The surface covered in this walk-through lies at the N-terminal end of a bacterial RelE-family toxin, the toxic component of a toxin-antitoxin system. It takes in the start of the chain, a strand, and two helices with the loop that joins them, and it mixes aromatic and aliphatic side chains with several acidic ones. The binder is a 113-residue nanobody. Every structure and binding outcome described here comes from prediction, and nothing has been measured.

Target sequence: MPRLEFSDRFADDLSRVTSCKVEANIYAALDNVEAFGEFGSRLIPDSILRVFGEGVRKMVVSPFGLIYTYYPEKDLVAIEALIGWRTAR

Starting nanobody: EVQLVESGGGVVQPGGSLRLSCVASRIISGIGIMAWYRQTPGNQRDWLATISSGGNTNYADSVKGRFTVSRDNAKNTVYLQMNSLRPEDTALYYCRDELRKYWGQGTLVTVSS

This is the structural model for those sequences.
Amino acid sequence: MPRLEFSDRFADDLSRVTSCKVEANIYAALDNVEAFGEFGSRLIPDSILRVFGEGVRKMVVSPFGLIYTYYPEKDLVAIEALIGWRTAR
Amino acid sequence: EVQLVESGGGVVQPGGSLRLSCVASRIISGIGIMAWYRQTPGNQRDWLATISSGGNTNYADSVKGRFTVSRDNAKNTVYLQMNSLRPEDTALYYCRDELRKYWGQGTLVTVSS
Repeated sequence: MPRLEFSDRFADDLSRVTSCKVEANIYAALDNVEAFGEFGSRLIPDSILRVFGEGVRKMVVSPFGLIYTYYPEKDLVAIEALIGWRTAR
Repeated sequence: EVQLVESGGGVVQPGGSLRLSCVASRIISGIGIMAWYRQTPGNQRDWLATISSGGNTNYADSVKGRFTVSRDNAKNTVYLQMNSLRPEDTALYYCRDELRKYWGQGTLVTVSS
């Protein structure tokens, strides 16, 4: 299973989550990215691609999208951001 | 903000064992992904082990087979069981909340005859 690395942006995004239930769902989504991250959605809005690059993937964690990049040659997943649907215009 | 407090460090002879604890406070839903690091004087902190919220673990090659990371979510605590300790394991040991990038204060482990 790949190693996960977390951006400063993600840490900041996570700090603004105040719901215990949403936070627990984010933890579960990170477990899913670790296990299944190469199958995450590549249907990414252009506004997100401009910021994070064309290699990013998304996993839904309602009401957010978890944005990450998978580096198979490094056996690494970079967790980039936690984006609400209205933030990613 | 999360606070992390390590304990269980001490002096032990080569071949001995220690169990370190890291207790997290000021958390709303529990601990997420947690890791152990260690640091010797003049060097960067070295990653040792990571445990995910689901209990999946990864280890650095230098400790694989000797160290075991575990968690008790009811107590918001992560443990590092260190077996077959060697003098080169002497270091200041830190836990880290990998999601929020918070460090504990460290606990000292000395392995000496």

Residues are numbered sequentially along each chain, without an antibody numbering scheme. At the start, the nanobody's CDR1 lies along the target helix bearing C20, E23 and Y27, while CDR2 reaches the target's D31 and M1. In CDR3, L99 nestles among the target's F6, F10, L14, Y27 and L30, and R100 and K101 form salt bridges with its E23 and D8, respectively. Every mutation is made in the nanobody, and each trial is compared with the parent, the best design up to that point.

Trial 1 combines G32P in CDR1 with S53D in CDR2, and the pair is predicted to be harmful. In the parent, G32 grazes the target's Y27, while S53 rests against that ring and hydrogen-bonds to the target's D31. The variant cannot be placed reliably. Proline may restrict the loop, and aspartate may be repelled by D31, but the two effects cannot be separated.

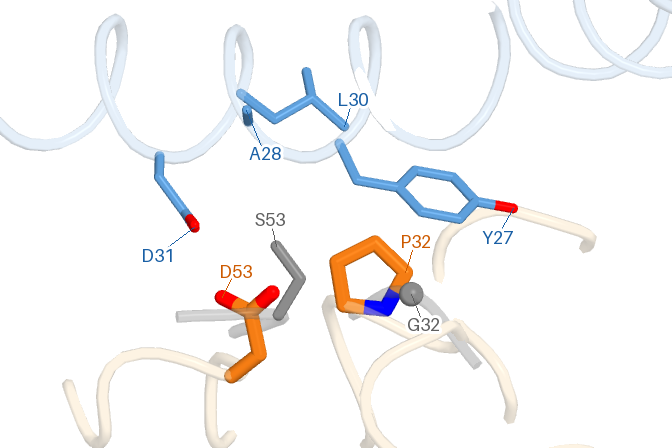
G32P and S53D near target Y27, L30 and D31, with old side chains in gray, new ones in orange and target residues in blue. Throughout, dashed lines are the polar contacts of just the one model drawn; some don't hold up in repeat predictions, and the text doesn't count them.

Trial 2 makes I28R in CDR1, which is predicted to improve binding. Isoleucine offers only nonpolar contact to the target's T18, C20 and E23. Arginine still lies against T18 and C20, and it adds a hydrogen bond to the V17 backbone and a salt bridge with E23. A long, positively charged donor seems to suit this acidic spot, even though the nanobody's S29 loses its backbone hydrogen bond to E23. I28R is carried forward.

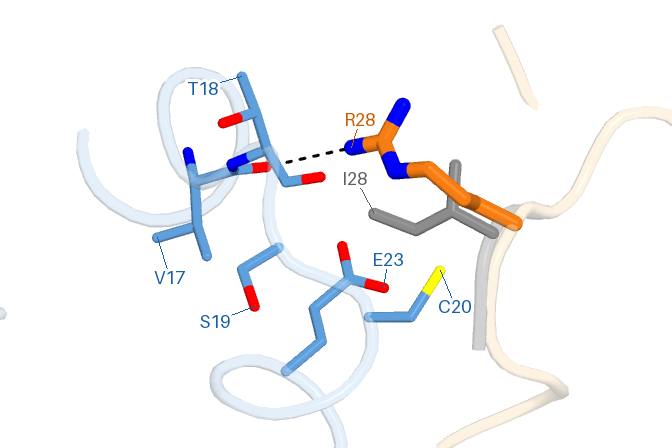
I28R beside target V17, T18, C20 and E23.

In trial 3, N58Y in CDR2 ranks worse than the parent. The asparagine only brushes the target's R3, so there is little direct contact to lose. With tyrosine, however, the model finds no dependable binding arrangement, and the contacts leave the reason open.

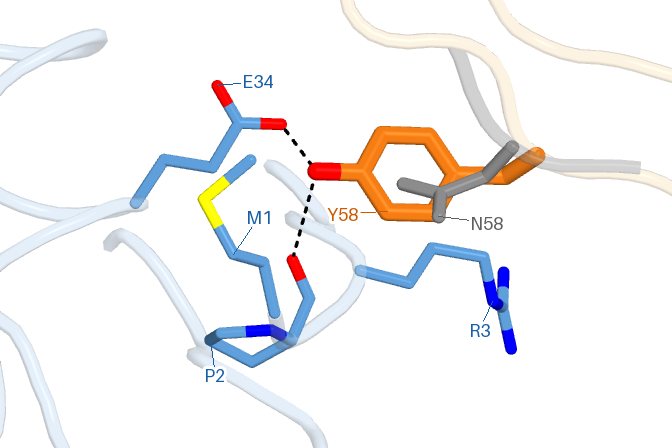
N58Y with target M1, P2, R3 and E34.

Trial 4 introduces S52D in CDR2 and is predicted to be neutral. Serine sits at the fringe of the target's D31 and E34. Aspartate makes contact with D31 but brings its negative charge close to both acids, so the added contact and the repulsion may cancel. The parent keeps serine.

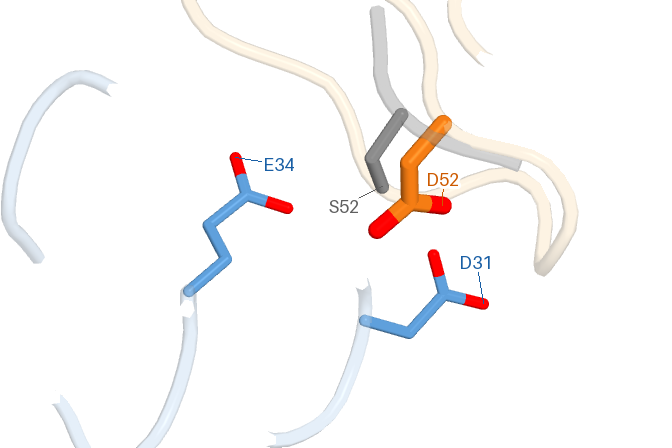
S52D next to target D31 and E34.

S29T in CDR1, the mutation in trial 5, is predicted to be harmless, though it brings no gain. Threonine preserves serine's hydrogen bond and contact with the target's E23, and trades contact with C20 for A24 and Y27. Both side chains carry a hydroxyl, which probably makes this an even exchange. The parent is unchanged.

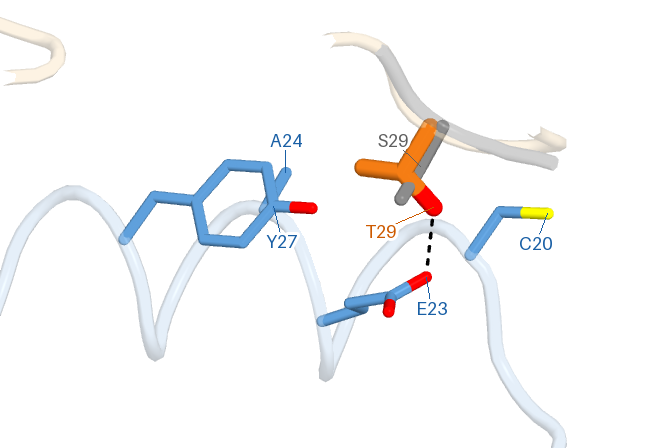
S29T among target C20, E23, A24 and Y27.

Trial 6 places E98I in CDR3 and is predicted to impair binding severely. The glutamate lies against the target's F6, and the isoleucine variant yields no trustworthy complex. An aromatic neighbor might seem to invite a hydrophobic residue, so this contact does not explain the result. Glutamate may instead help to shape CDR3.

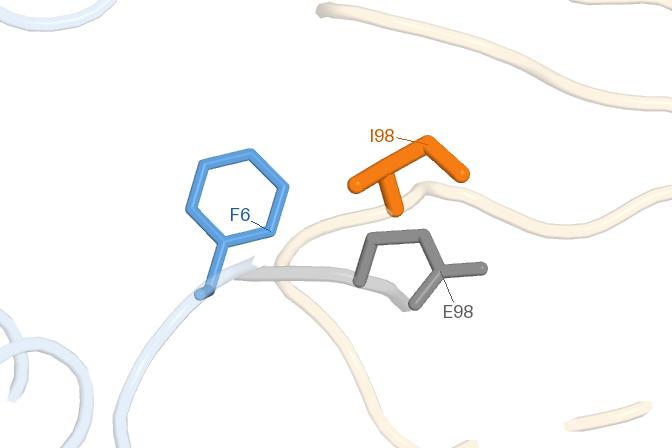
E98I beside target F6.

Trial 7 pairs G54A with N58Y, both in CDR2, and the combination is predicted to boost binding. Alanine keeps glycine's backbone hydrogen bond to the target's D31 and adds nonpolar contact there. Where asparagine hardly reaches the target's R3, tyrosine lies across P2 and R3 and hydrogen-bonds to the P2 backbone and to E34. The nanobody's framework residue W47 now meets R3, and its S29 swaps contact with the target's C20 for a hydrogen bond to that residue's backbone.

Since N58Y alone ranks worse on this same parent, its effect appears to depend on context. Alanine might steady the loop so that the ring can settle, but G54A is never tested alone. Both mutations are carried forward.

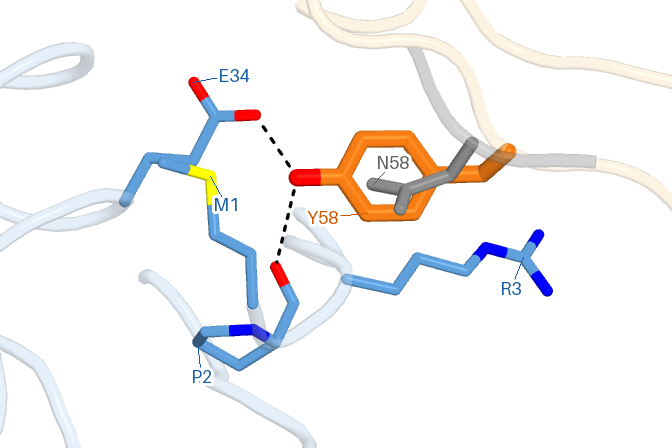
N58Y with target M1, P2, R3 and E34.

Trial 8 enlarges two CDR1 residues with S29W and G30L, a pair predicted to diminish binding. Tryptophan gives up serine's hydrogen bonds to the target's C20 and E23 and only skims E23. Leucine keeps glycine's backbone bond to Y27, adds one to E23, and touches C20 and A24. Meanwhile the nanobody's R28 loses its hold on the target's V17, C20 and E23. The added bulk probably shifts the loop, costing more than the new contacts return.

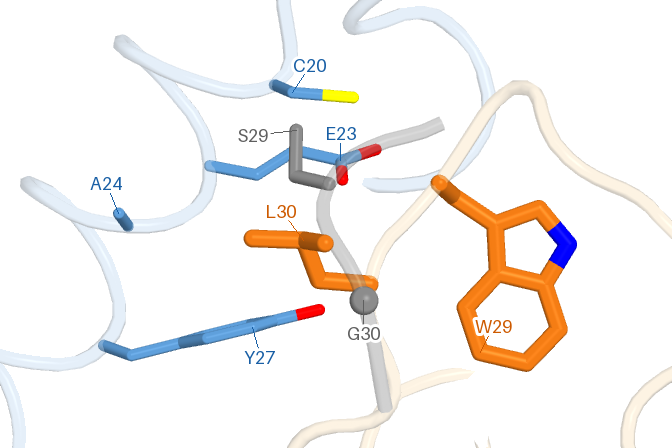
S29W and G30L near target C20, E23, A24 and Y27, with the old binder laid onto the new pose.

In trial 9, R28K in CDR1 and Y58L in CDR2 together rank worse. Lysine retains the charge but merely grazes the target's C20, without arginine's bonds to V17 and E23. Leucine still touches the target's R3 but loses tyrosine's bonds to P2 and E34, and the nanobody's S52 and N56 also let go of E34. Polar contacts thin out at both ends of the interface, so either mutation could contribute.

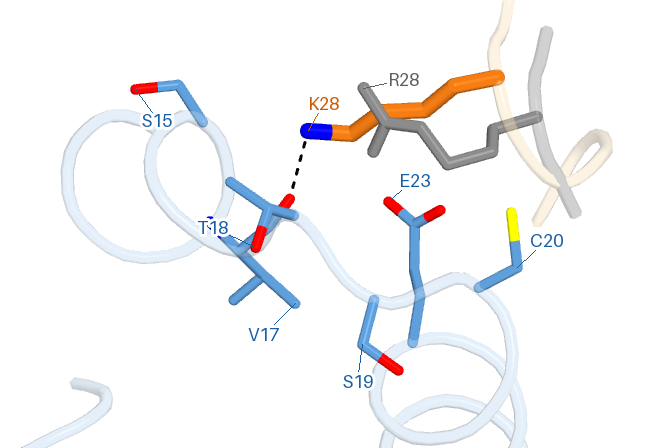
R28K near target V17, T18, C20 and E23.

Trial 10 makes N56R in CDR2, which is predicted to be strongly deleterious. Asparagine fits against the target's M1 and E34 and hydrogen-bonds to the latter. Arginine might be expected to pair with E34, yet no convincing complex emerges. Its length may be hard to accommodate here, whatever the appeal of its charge.

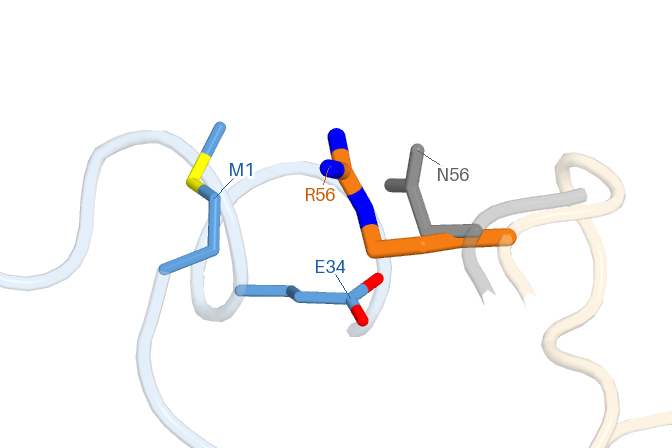
N56R beside target M1 and E34.

G32E in CDR1, tested in trial 11, ranks far worse. Glycine makes only glancing contact with the target's Y27, and with glutamate the nanobody's placement becomes uncertain. The loop may need glycine's small size or backbone freedom, which would also fit the result of trial 1.

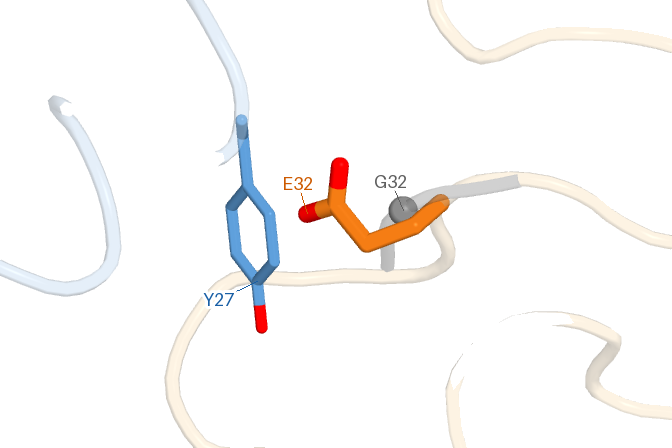
G32E next to target Y27.

Trial 12 combines S29Q and I31W in CDR1 and is predicted to be neutral. Isoleucine scarcely reaches the target's Y27, whereas tryptophan spreads over F6, Y27, L30 and D31 and hydrogen-bonds to D31. Glutamine, however, loses serine's bonds to C20 and E23 and makes no lasting contact. The nanobody's R28 also releases the target's V17 and C20, and its G30 loses the bond to Y27. Gains and losses plausibly balance, and neither mutation is kept.

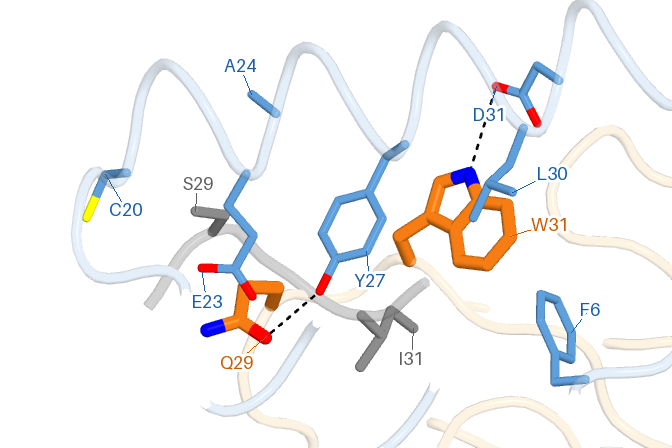
S29Q and I31W with target F6, C20, E23, Y27, L30 and D31.

Trial 13 brings together R28Y in CDR1 and N56Q in CDR2, and is predicted to be very harmful. The variant has no reliable pose to inspect. Tyrosine cannot reproduce arginine's salt bridge with the target's E23, and glutamine lengthens the amide that meets the target's M1 and E34. Either change could be responsible.

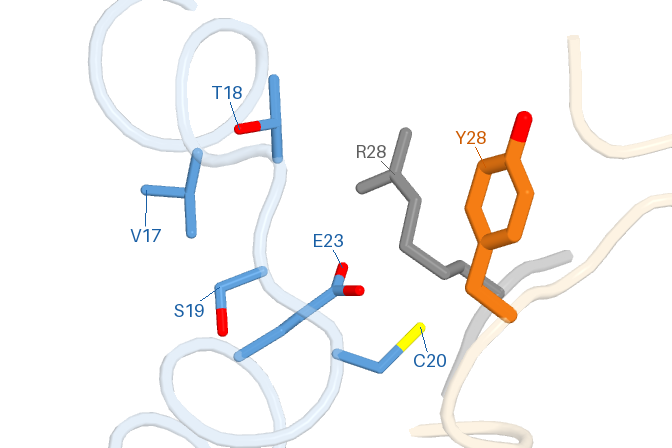
R28Y near target V17, T18, C20 and E23.

Trial 14 tests R28K alone in CDR1, and it is predicted to diminish binding sharply. The parent's arginine links the target's V17 backbone with E23, while the lysine variant cannot be positioned with confidence. Positive charge alone seems insufficient, and the reach and broad hydrogen-bonding head of arginine probably matter. The contacts do not explain why the drop is milder alongside Y58L in trial 9.

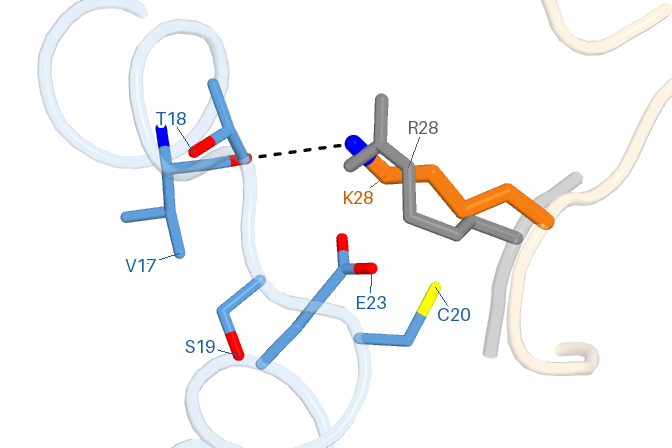
R28K near target V17, T18, C20 and E23.

In trial 15, I33T in CDR1 is predicted to be beneficial. In this parent, isoleucine touches the target's L4 and F6, while threonine touches only F6. No new contact accounts for the gain, although a smaller side chain that is still β-branched may let the surrounding loops sit more comfortably. I33T is carried forward.

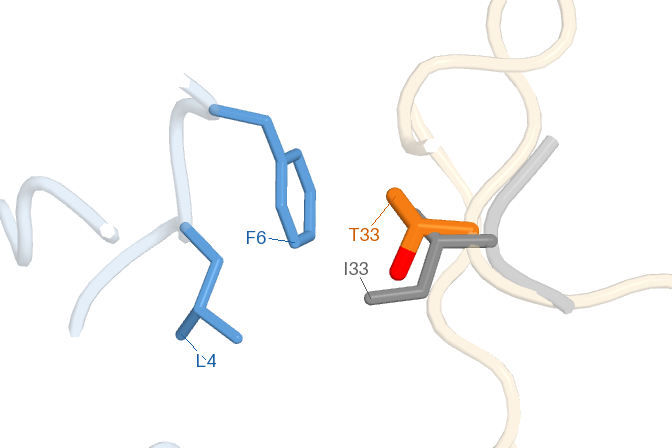
I33T beside target L4 and F6.

Trial 16 makes N56H in CDR2 and ranks about level with the parent. Histidine maintains contact with the target's M1 and E34 but lacks asparagine's hydrogen bond to E34. That bond therefore looks dispensable and, given the result with arginine, a compact shape may count for more. Asparagine stays.

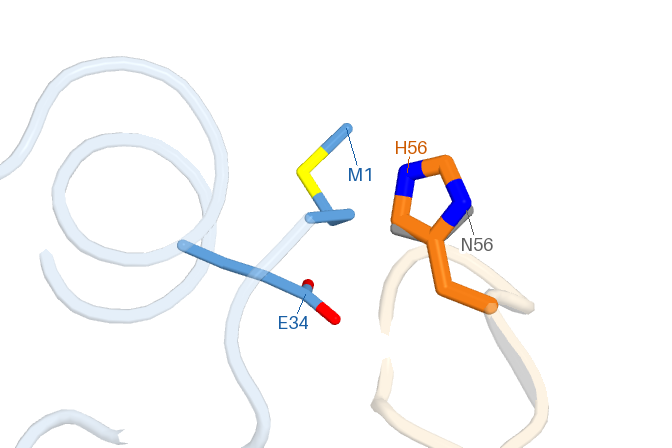
N56H beside target M1 and E34.

T50E and S52N, both in CDR2, make up trial 17 and are predicted to impair binding. Glutamate turns threonine's marginal contact with the target's R3 into a salt bridge, and asparagine preserves serine's hydrogen bond to E34. Farther away, though, the nanobody's R28 and S29 lose hydrogen bonds involving backbone atoms at the target's V17, C20 and E23. A local gain may come at the price of a poorer fit for CDR1, though neither mutation can be singled out.

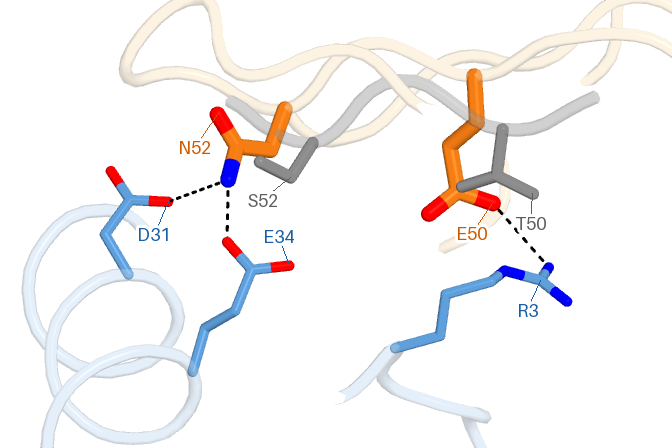
T50E and S52N with target R3, D31 and E34.

Trial 18 makes Y58I in CDR2, which ranks worse. Isoleucine keeps contact with the target's R3 but loses tyrosine's contact with P2 and its hydrogen bonds to P2 and E34. The nanobody's S29 also loses hydrogen bonds at the target's C20 and E23. With CDR2 as it now stands, the long ring and its hydroxyl seem to supply what an aliphatic side chain cannot.

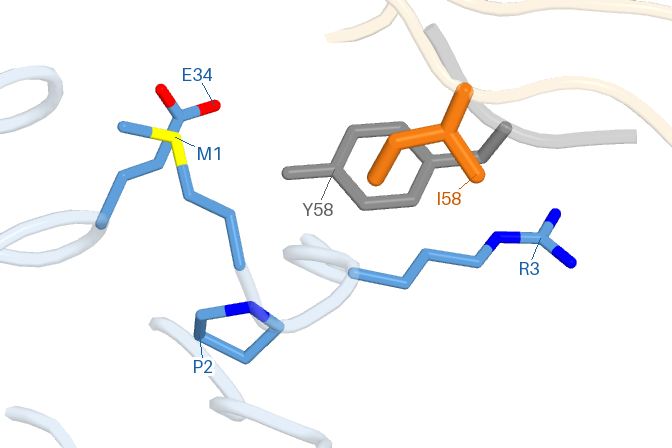
Y58I with target M1, P2, R3 and E34.

Trial 19 joins G32I in CDR1 with E98H in CDR3, and the pair is predicted to be highly deleterious. In the parent, these positions lie by the target's Y27 and F6, respectively, and the variant gives no credible pose. Each position also ranks far worse when mutated alone to another residue, so either or both may be at fault.

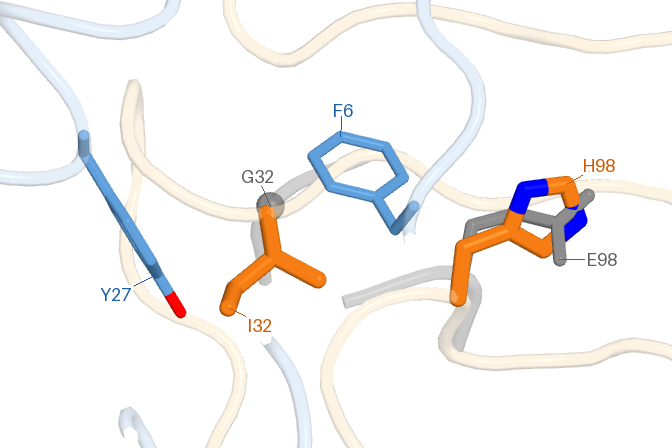
G32I and E98H near target F6 and Y27, with the variant laid onto the earlier design's pose.

The best design overall is the one from trial 15, carrying I28R, I33T, G54A and N58Y. It ranks far better than the starting nanobody, and its interface is predicted with confidence.

Final nanobody: EVQLVESGGGVVQPGGSLRLSCVASRIRSGIGTMAWYRQTPGNQRDWLATISSAGNTYYADSVKGRFTVSRDNAKNTVYLQMNSLRPEDTALYYCRDELRKYWGQGTLVTVSS

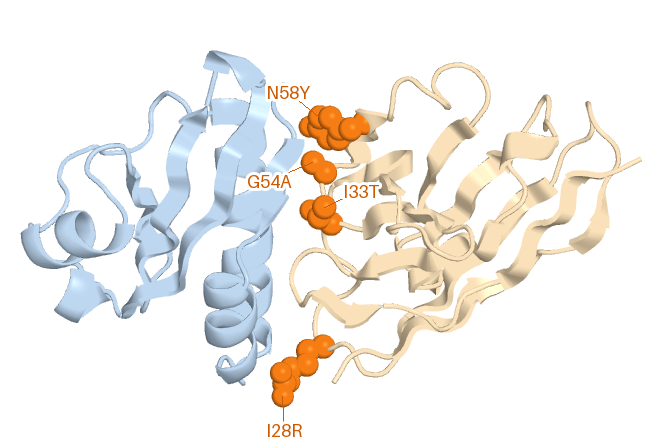
The whole final complex, with the target in pale blue, the nanobody in pale orange and the side chains that differ from the start as orange spheres.

On this target, the predictions favor a hydrophobic center with well-fitted polar contacts on either side. The nanobody's L99 occupies the patch formed by the target's F6, F10, L14, Y27 and L30, while R100 and K101 pair with the target's E23 and D8. These nanobody residues are never mutated, so their importance is inferred from contacts alone.

In CDR1, the predictions favor arginine at position 28, reaching the target's V17 backbone and lying against T18 and C20, although its salt bridge with E23 is absent from the final model. A small hydroxyl side chain suits position 29 beside the target's E23, glycine is preferred at 32, and threonine ranks above isoleucine at 33. In CDR2, they favor alanine at 54 together with tyrosine at 58, engaging the target's D31 and its P2, R3 and E34, respectively, with a compact asparagine or histidine at 56. Glutamate is best retained at 98 in CDR3.

The changes to avoid, by these predictions, are lysine at 28, bulk at 29 and 30 together, replacement of G32 or E98, arginine at 56, and an aliphatic residue in place of Y58. A new salt bridge or a larger contact patch is no assurance of better predicted binding, particularly when CDR1 loses its hydrogen bonds to the target in the process.